# Mutating a nanobody against a Sporosarcina helix-turn-helix protein

An aspartate sits beside a histidine in an early helix of the target, offering a negative charge in a site that also holds leucines, an isoleucine and a proline. The target is an HTH cro/C1-type domain-containing protein from an unclassified Sporosarcina, and the sequence may be one domain of it.

Target sequence: MDIGKFLRQCRKDHGMKQEELAFALNINQSDVSKIERGEKYPALDIFRNWTVQTQAIDLGIAFLYGTEILNTLPDIINTMSTMVAGIIHLF

Starting nanobody (VHH): EVQLVESGGGLVQAGGSLRLSCVASGIITDSNRLAWYRQPPGNERDWVATIPGSLIFYADSVKGRFTVSRDNAKNTLYLQMNSLEPEDTATYYCWDRDRGIWGQGTLVTVSS

Predicted starting complex, target first:
Amino acid sequence: MDIGKFLRQCRKDHGMKQEELAFALNINQSDVSKIERGEKYPALDIFRNWTVQTQAIDLGIAFLYGTEILNTLPDIINTMSTMVAGIIHLF
Amino acid sequence: EVQLVESGGGLVQAGGSLRLSCVASGIITDSNRLAWYRQPPGNERDWVATIPGSLIFYADSVKGRFTVSRDNAKNTLYLQMNSLEPEDTATYYCWDRDRGIWGQGTLVTVSS
């Protein structure tokens, strides 16, 4: 799966239109379209923010570095939730 | 409030097939991130496959043999397992990433 197809699926699965994502990323909708079609490669910050906006950071890591992160993902999420709950209780 | 219940596990010979089901007690949509995990006897839980809508990832060890699907009208996630190997023996769990909940698991035993 190429990077453009991956990013398009992230957007579509999150239910965002191209213009909504373009606004969130502060880029033109034509750039979103070109990136999705593979006519333009996204800068690293655009890739990162794209996965943030589409709630797909875990999938972005799996795409770039391999799916092994998915083995530990439930433990990571549980640890982060526990830390957030603990912090809330301190205040 | 939402519960996940797996079913369809059992004993099967190597090379055989099984289909697992995971039924949710609440409504699931394409935006819900669901996944299959498995825990071999005496080992840590391993990721098998993820379905966040139409984007599907598979572990390398199951690619080409396992297929996930979703039926939102029935609130059900499926795992079709073909060409089973003894190494696929495990308790299989579904996991809802958004809600942080696990099912109780269903045991699959593959004999040689």
């Amino acid at each position: 799966m190429d990077i453009g197809k991956f990013l398009r699926q992230c957007r579509k699965d999150h239910g965002m239109k191209q213009e909504e994502l373009a606004f969130a990323l502060n880029i033109n909708q034509s750039d979103v379209s070109k990136i999705e079609r593979g006519e333009k490669y996204p800068a690293l910050d655009i890739f990162r923010n794209w996965t943030v906006q589409t709630q797909a950071i875990d999938l972005g890591i799996a795409f770039l570095y391999g799916t092994e992160i998915l083995n530990t993902l439930p433990d990571i999420i549980n640890t982060m939730s526990t830390m957030v709950a603990g912090i809330i209780h301190l205040f | 409030e939402v519960q996940l219940v797996e079913s369809g596990g059992g004993l099967v010979q190597a090379g055989g097939s099984l289909r697992l089901s995971c039924v949710a007690s609440g409504i699931i949509t394409d935006s819900n991130r669901l996944a299959w995990y498995r825990q071999p006897p005496g080992n840590e839980r391993d990721w098998v496959a993820t379905i966040p809508g139409s984007l599907i990832f598979y572990a390398d060890s199951v690619k080409g043999r396992f297929t996930v699907s979703r039926d939102n009208a029935k609130n059900t996630l499926y795992l079709q397992m073909n060409s089973l190997e003894p190494e696929d023996t495990a308790t299989y769990y579904c996991w809802d990433r958004d809600r942080g909940i696990w099912g109780q698991g269903t045991l699959v035993t593959v004999s040689s």

All structures and outcomes here are computed, with a structure prediction model deciding each verdict in place of an assay. Each round mutates the template, meaning the best design so far. Mutations are always in the binder, and numbering is sequential along each chain.

## Round 1: Leu55→Phe + Gly100→Asn

With Leu55→Phe + Gly100→Asn, is binding tightened or loosened?

Prediction: Seemingly neither. CDR2 gains an aromatic ring and CDR3 an amide, but neither the starting design nor this variant docks convincingly, so there are no reliable contacts to compare.

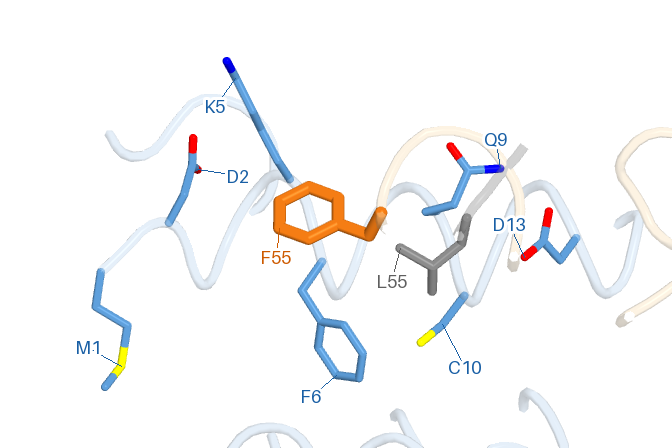
Leu55→Phe with target Phe6, Gln9, Cys10 and Asp13, showing the old side chain in gray, the new in orange and the target's residues in blue. The close-ups each come from a single predicted structure, whose polar contacts are dashed; the description keeps to bonds found in a majority of the models.

## Round 2: Arg33→Phe + Ser54→Asn

Is binding impaired by Arg33→Phe + Ser54→Asn?

Prediction: No, it stays about level. Trading a CDR1 charge for a ring and a CDR2 hydroxyl for an amide leaves the binder's placement unresolved.

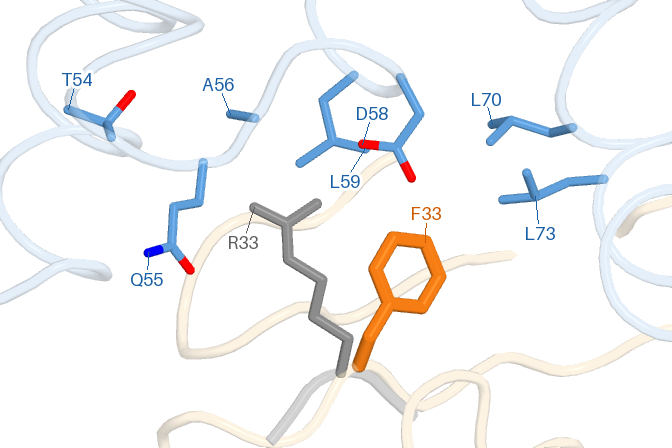
Arg33→Phe with target Gln55, Asp58, Leu59 and Leu70.

## Round 3: Arg33→Tyr + Thr50→Ile + Pro52→Ile + Leu55→His

What is the expected outcome of Arg33→Tyr + Thr50→Ile + Pro52→Ile + Leu55→His?

Prediction: Probably unchanged binding. New rings at 33 and 55 and branched hydrocarbons in CDR2 still yield no dependable pose.

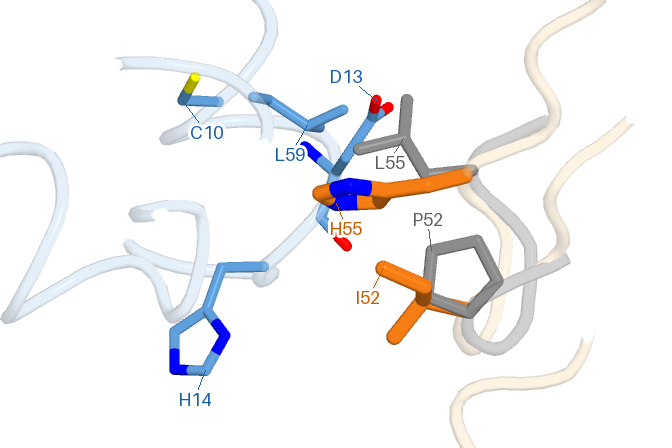
Leu55→His and Pro52→Ile with target Cys10, Asp13, His14 and Leu59, the old binder laid onto the new pose.

## Round 4: Arg33→Gly + Phe57→Tyr + Trp95→Met + Arg97→Asn

How does Arg33→Gly + Phe57→Tyr + Trp95→Met + Arg97→Asn compare with the template in affinity?

Prediction: It falls short. The binder gives up positive charges in CDR1 and CDR3, along with a broad tryptophan ring. With both poses uncertain, contacts cannot explain the decline, and the starting design remains the template.

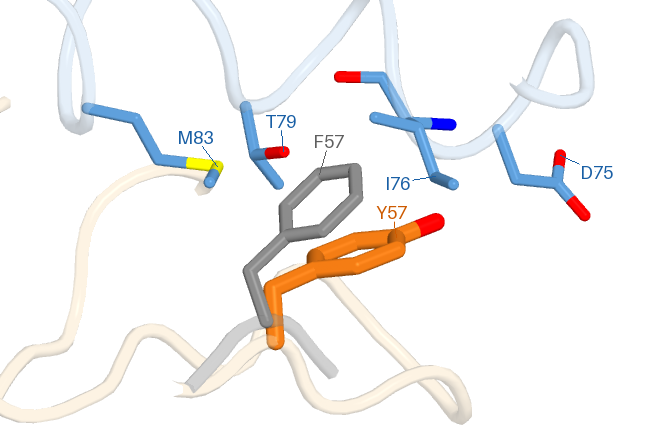
Phe57→Tyr with target Asp75, Ile76, Thr79 and Met83, the old binder laid onto the new pose.

## Round 5: Pro52→Gly + Gly53→Asp

Does Pro52→Gly + Gly53→Asp tighten or loosen binding?

Prediction: It tightens it, by the look of things. A credible pose emerges, with CDR2 against target Asp13. Binder Gly52 grazes that residue, while Asp53 rests against it and forms a hydrogen bond to it through the binder's backbone.

Neighboring aspartates would ordinarily repel, so the benefit may come from loop shape: replacing a rigid proline could let the backbone turn toward the target. Neither mutation is tested alone, and both enter the template.

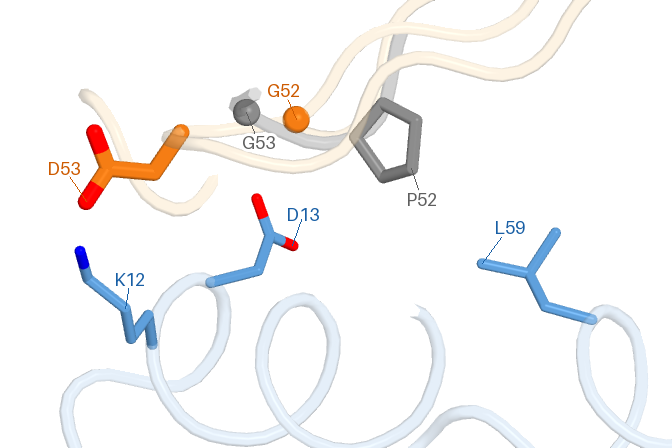
Gly53→Asp and Pro52→Gly with target Lys12, Asp13 and Leu59.

## Round 6: Arg33→Met + Ile56→Thr

Does binding suffer with Arg33→Met + Ile56→Thr?

Prediction: Yes, it is impaired. In the template, binder Arg33 forms a salt bridge with target Asp13 and hydrogen bonds to the backbone of target Thr54 and Gln55. Binder Ile56 only skims target Met1 and Gln9. The variant has no trustworthy pose, perhaps because methionine cannot supply arginine's polar links, though Thr56 may share the blame.

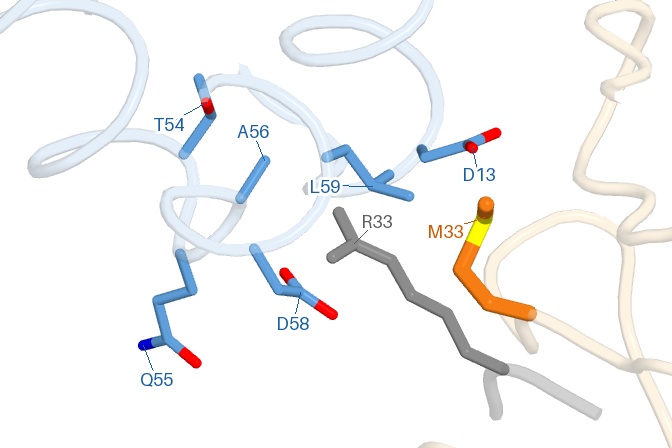
Arg33→Met with target Asp13, Thr54, Gln55 and Leu59.

## Round 7: Leu55→Met + Trp95→Phe

What should we expect from Leu55→Met + Trp95→Phe?

Prediction: Probably diminished binding. Binder Leu55 lies against target Gln9, Cys10, Asp13 and Leu59, with its backbone bonded to Asp13. In CDR3, Trp95 covers target Leu73, Pro74 and Ile77. Both replacements are hydrophobic, yet the docking becomes uncertain. A smaller ring may cover that nonpolar patch less well, or methionine may fit less snugly.

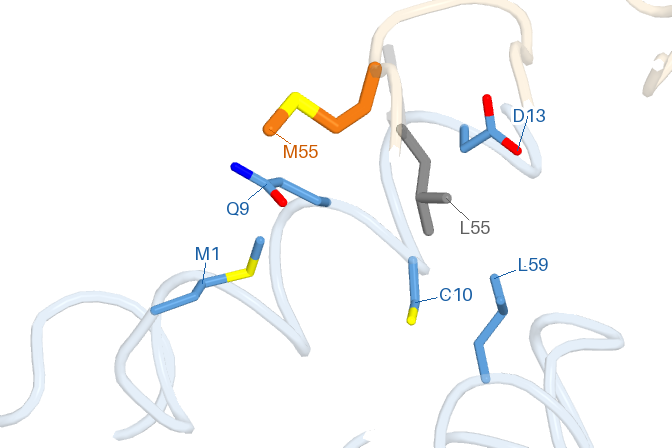
Leu55→Met with target Gln9, Cys10, Asp13 and Leu59.

## Round 8: Arg33→Lys + Asp53→Glu + Leu55→Asp + Phe57→Thr

How does the affinity of Arg33→Lys + Asp53→Glu + Leu55→Asp + Phe57→Thr measure up to the template's?

Prediction: It falls far short. No reliable pose remains. Binder Asp55 brings another negative charge near target Asp13, and Thr57 removes the ring that leaned on target Leu70. Lys33 and Glu53 keep their charges but alter their geometry. Repulsion and lost packing are plausible causes, though they cannot be separated.

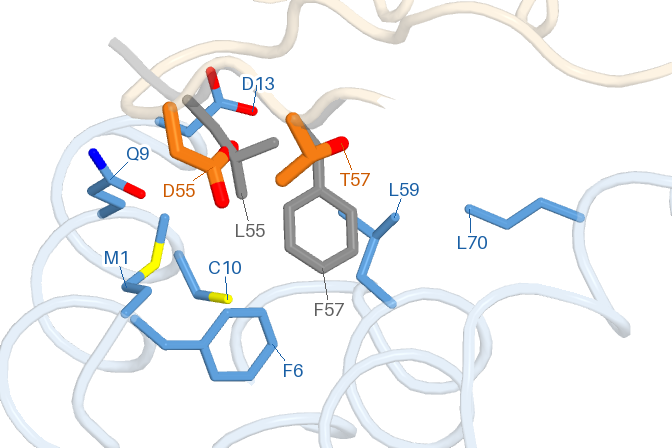
Leu55→Asp and Phe57→Thr with target Gln9, Asp13, Leu59 and Leu70, the variant laid onto the earlier design's pose.

## Round 9: Leu55→Phe + Gly100→Asn

On the present template, does Leu55→Phe + Gly100→Asn tighten or loosen binding?

Prediction: It appears to loosen it. This pair made little difference in round 1, but now there is a pose to lose, and the model no longer settles on one. Phenylalanine may fit this version of CDR2 less well than leucine. Binder Gly100 has no consistent target contact, although replacing it could reshape CDR3.

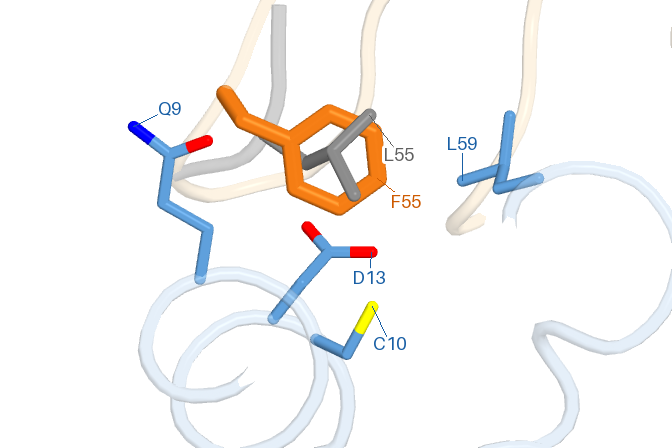
Leu55→Phe with target Gln9, Cys10, Asp13 and Leu59.

## Round 10: Gly52→Tyr + Ser54→Ala + Phe57→Met + Arg97→Lys

Is binding impaired by Gly52→Tyr + Ser54→Ala + Phe57→Met + Arg97→Lys?

Prediction: Yes, severely. Binder Ser54 hydrogen bonds with target Asp13, and binder Arg97 forms a salt bridge with target Asp58. Alanine lacks the hydroxyl, and lysine lacks arginine's flat bonding group. Tyr52 also puts a ring near target Asp13, while Met57 removes the one against target Leu70. Any of these could explain why the pose dissolves.

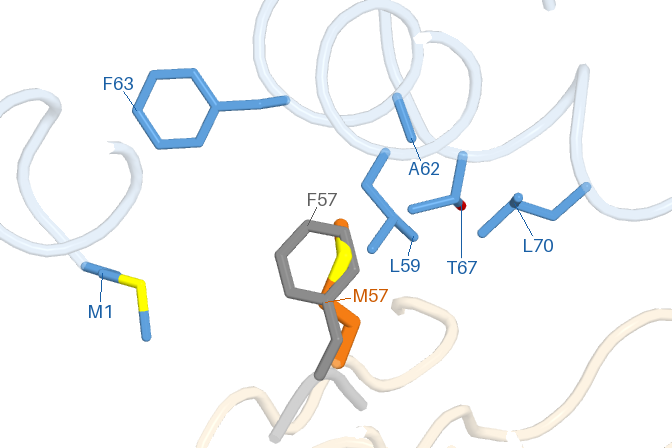
Phe57→Met with target Leu59, Phe63, Thr67 and Leu70.

## Round 11: Leu55→Thr + Phe57→Lys

What is the likely result of Leu55→Thr + Phe57→Lys?

Prediction: Probably much weaker binding. The binder residues that met target Leu59 and Leu70 both become polar, and the model cannot place the variant with confidence. A lysine charge beside a leucine is a plausible liability, though threonine's share is unknown.

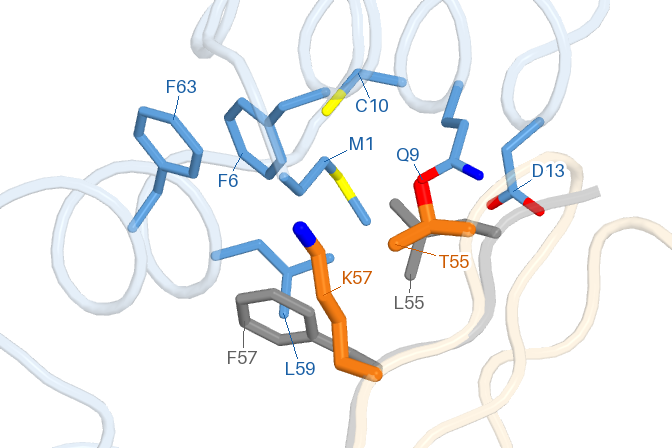
Phe57→Lys and Leu55→Thr with target Phe6, Asp13, Leu59 and Phe63, the variant laid onto the earlier design's pose.

## Round 12: Arg33→Leu + Asp53→Gly + Ser54→Thr + Phe57→Leu

How does Arg33→Leu + Asp53→Gly + Ser54→Thr + Phe57→Leu compare with the template in affinity?

Prediction: It outperforms it by a wide margin. Binder Leu33 gives up arginine's salt bridge and hydrogen bonds and settles against target Leu59. Gly53 keeps the backbone bond to target Asp13 without a competing negative charge, and binder Thr54 bonds to Asp13 through both backbone and hydroxyl. Leu57 lightly touches target Leu59 and Leu70.

Elsewhere, binder Ser31 bonds to the backbone of target Asp13, and Arg97 adds packing against target Asp58. Binder Leu55 picks up target Phe6 and stops packing against Cys10 and Asp13.

The salt bridge from position 33 is evidently dispensable here, perhaps because relieving repulsion and adding hydrophobic contact outweigh it. All four mutations carry forward, with the credit undivided.

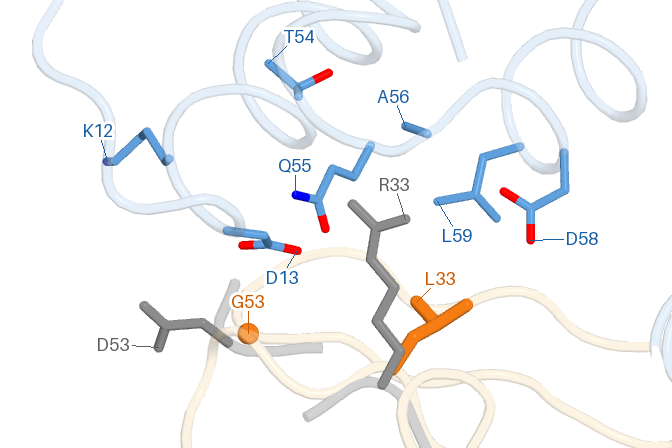
Arg33→Leu and Asp53→Gly with target Asp13, Gln55, Asp58 and Leu59.

## Round 13: Gly52→His + Leu55→Phe

With Gly52→His + Leu55→Phe, is binding tightened or loosened?

Prediction: Loosened, by the look of it. Binder His52 reaches target Leu59, Phe55 extends its packing to target Met1 and Cys10, and binder Thr54 gains contacts with target Gln9 and Asp13. However, binder positions 31, 53 and 55 lose their hydrogen bonds with Asp13. Those bonds may be worth more than the added packing.

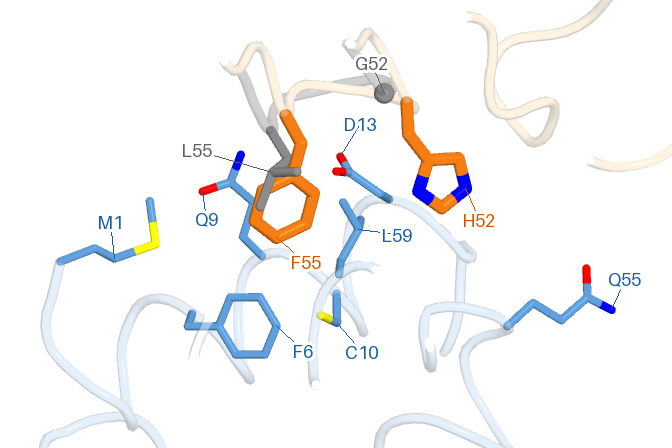
Leu55→Phe and Gly52→His with target Phe6, Gln9, Asp13 and Leu59.

## Round 14: Ser31→Met + Leu55→Phe

Is binding harmed by Ser31→Met + Leu55→Phe?

Prediction: No, it is preserved. Binder Met31 swaps serine's bond to the target Asp13 backbone for packing against target His14. Phe55 adds target Cys10 and this time retains its backbone bond to Asp13. The ring thus seems tolerable when Gly52 stays, but the pair offers no clear gain and is not kept.

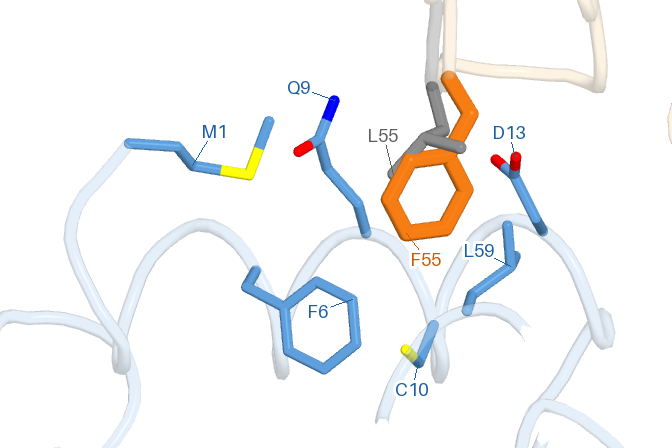
Leu55→Phe with target Phe6, Cys10, Asp13 and Leu59.

## Round 15: Gly52→Arg + Leu55→Ser

What is the expected outcome of Gly52→Arg + Leu55→Ser?

Prediction: Probably improved binding. Binder Arg52 lies along target Asp13 and hydrogen bonds to target His14 and the backbone of target Thr54 and Gln55, the same backbone Arg33 once held. Binder Ser55 surrenders leucine's packing but bonds to Asp13 through both hydroxyl and backbone. Gly53 loses its own bond there.

Arginine's long reach and serine's small hydroxyl appear to suit this polar corner, although neither is isolated. Both join the template.

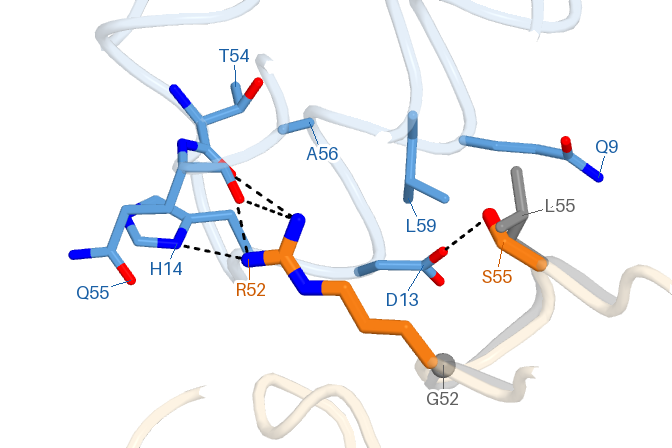
Leu55→Ser and Gly52→Arg with target Asp13, His14, Thr54 and Gln55.

## Round 16: Ser31→Met + Ser55→Phe

How does Ser31→Met + Ser55→Phe compare with the template in affinity?

Prediction: It falls short. Binder Met31 turns a glancing contact into packing against target His14, Phe55 covers target Phe6, Gln9, Cys10 and Leu59, and binder Thr54 gains bonds to target Gln9. Yet position 55 no longer bonds to target Asp13, and Arg52 stops packing against it.

Met31 and Phe55 were tolerated in round 14, so the cost here probably lies in disturbing the arrangement of Arg52 and Ser55.

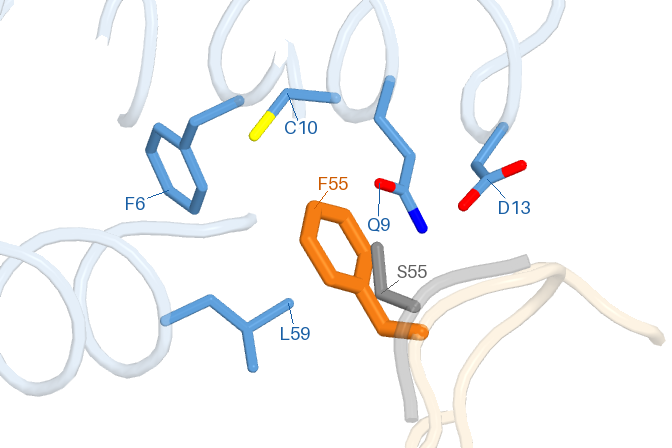
Ser55→Phe with target Phe6, Gln9, Asp13 and Leu59.

## What this target wants from a binder

The best design comes from round 15, with a confidently modelled interface and predicted binding far better than at the start. Its net mutations are Arg33→Leu + Pro52→Arg + Ser54→Thr + Leu55→Ser + Phe57→Leu.

Final sequence: EVQLVESGGGLVQAGGSLRLSCVASGIITDSNLLAWYRQPPGNERDWVATIRGTSILYADSVKGRFTVSRDNAKNTLYLQMNSLEPEDTATYYCWDRDRGIWGQGTLVTVSS

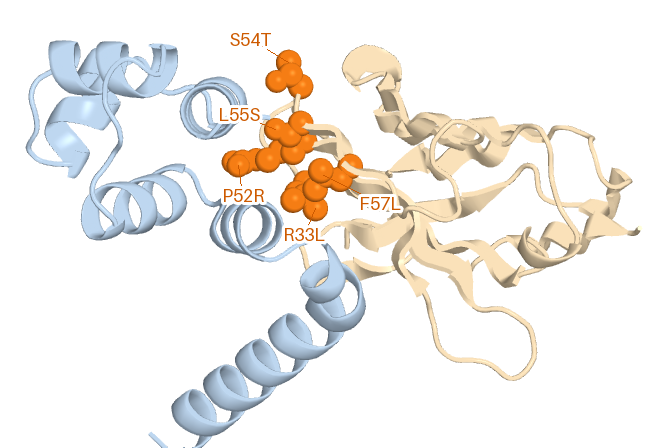
The whole final complex, with the target pale blue, the binder pale orange and side chains that differ from the start as orange spheres.

Around target Asp13 and His14, the predictions favor hydrogen bond donors in CDR2: arginine at binder position 52 and small hydroxyl side chains at 54 and 55, with glycine at 53. Binder Leu33 supplies hydrophobic contact with target Leu59, and Arg97 pairs with target Asp58 while also touching Gln55 and Ile77.

Farther along the target, they favor keeping the binder's aromatics. Trp95 covers target Leu73, Pro74 and Ile77. In the framework, Trp47 meets target Thr67, Leu70 and Asn71, Tyr37 bonds to the Leu70 backbone, and both Tyr37 and Trp102 rest on Pro74. These framework residues are never mutated, so their value is inferred from contacts alone.

The predictions argue against extra negative charge near target Asp13, polar residues at binder position 57, and replacing Trp95 or Arg97, although each warning rests on combined mutations. They also discourage adding rings to CDR2 where the extra packing costs hydrogen bonds to Asp13.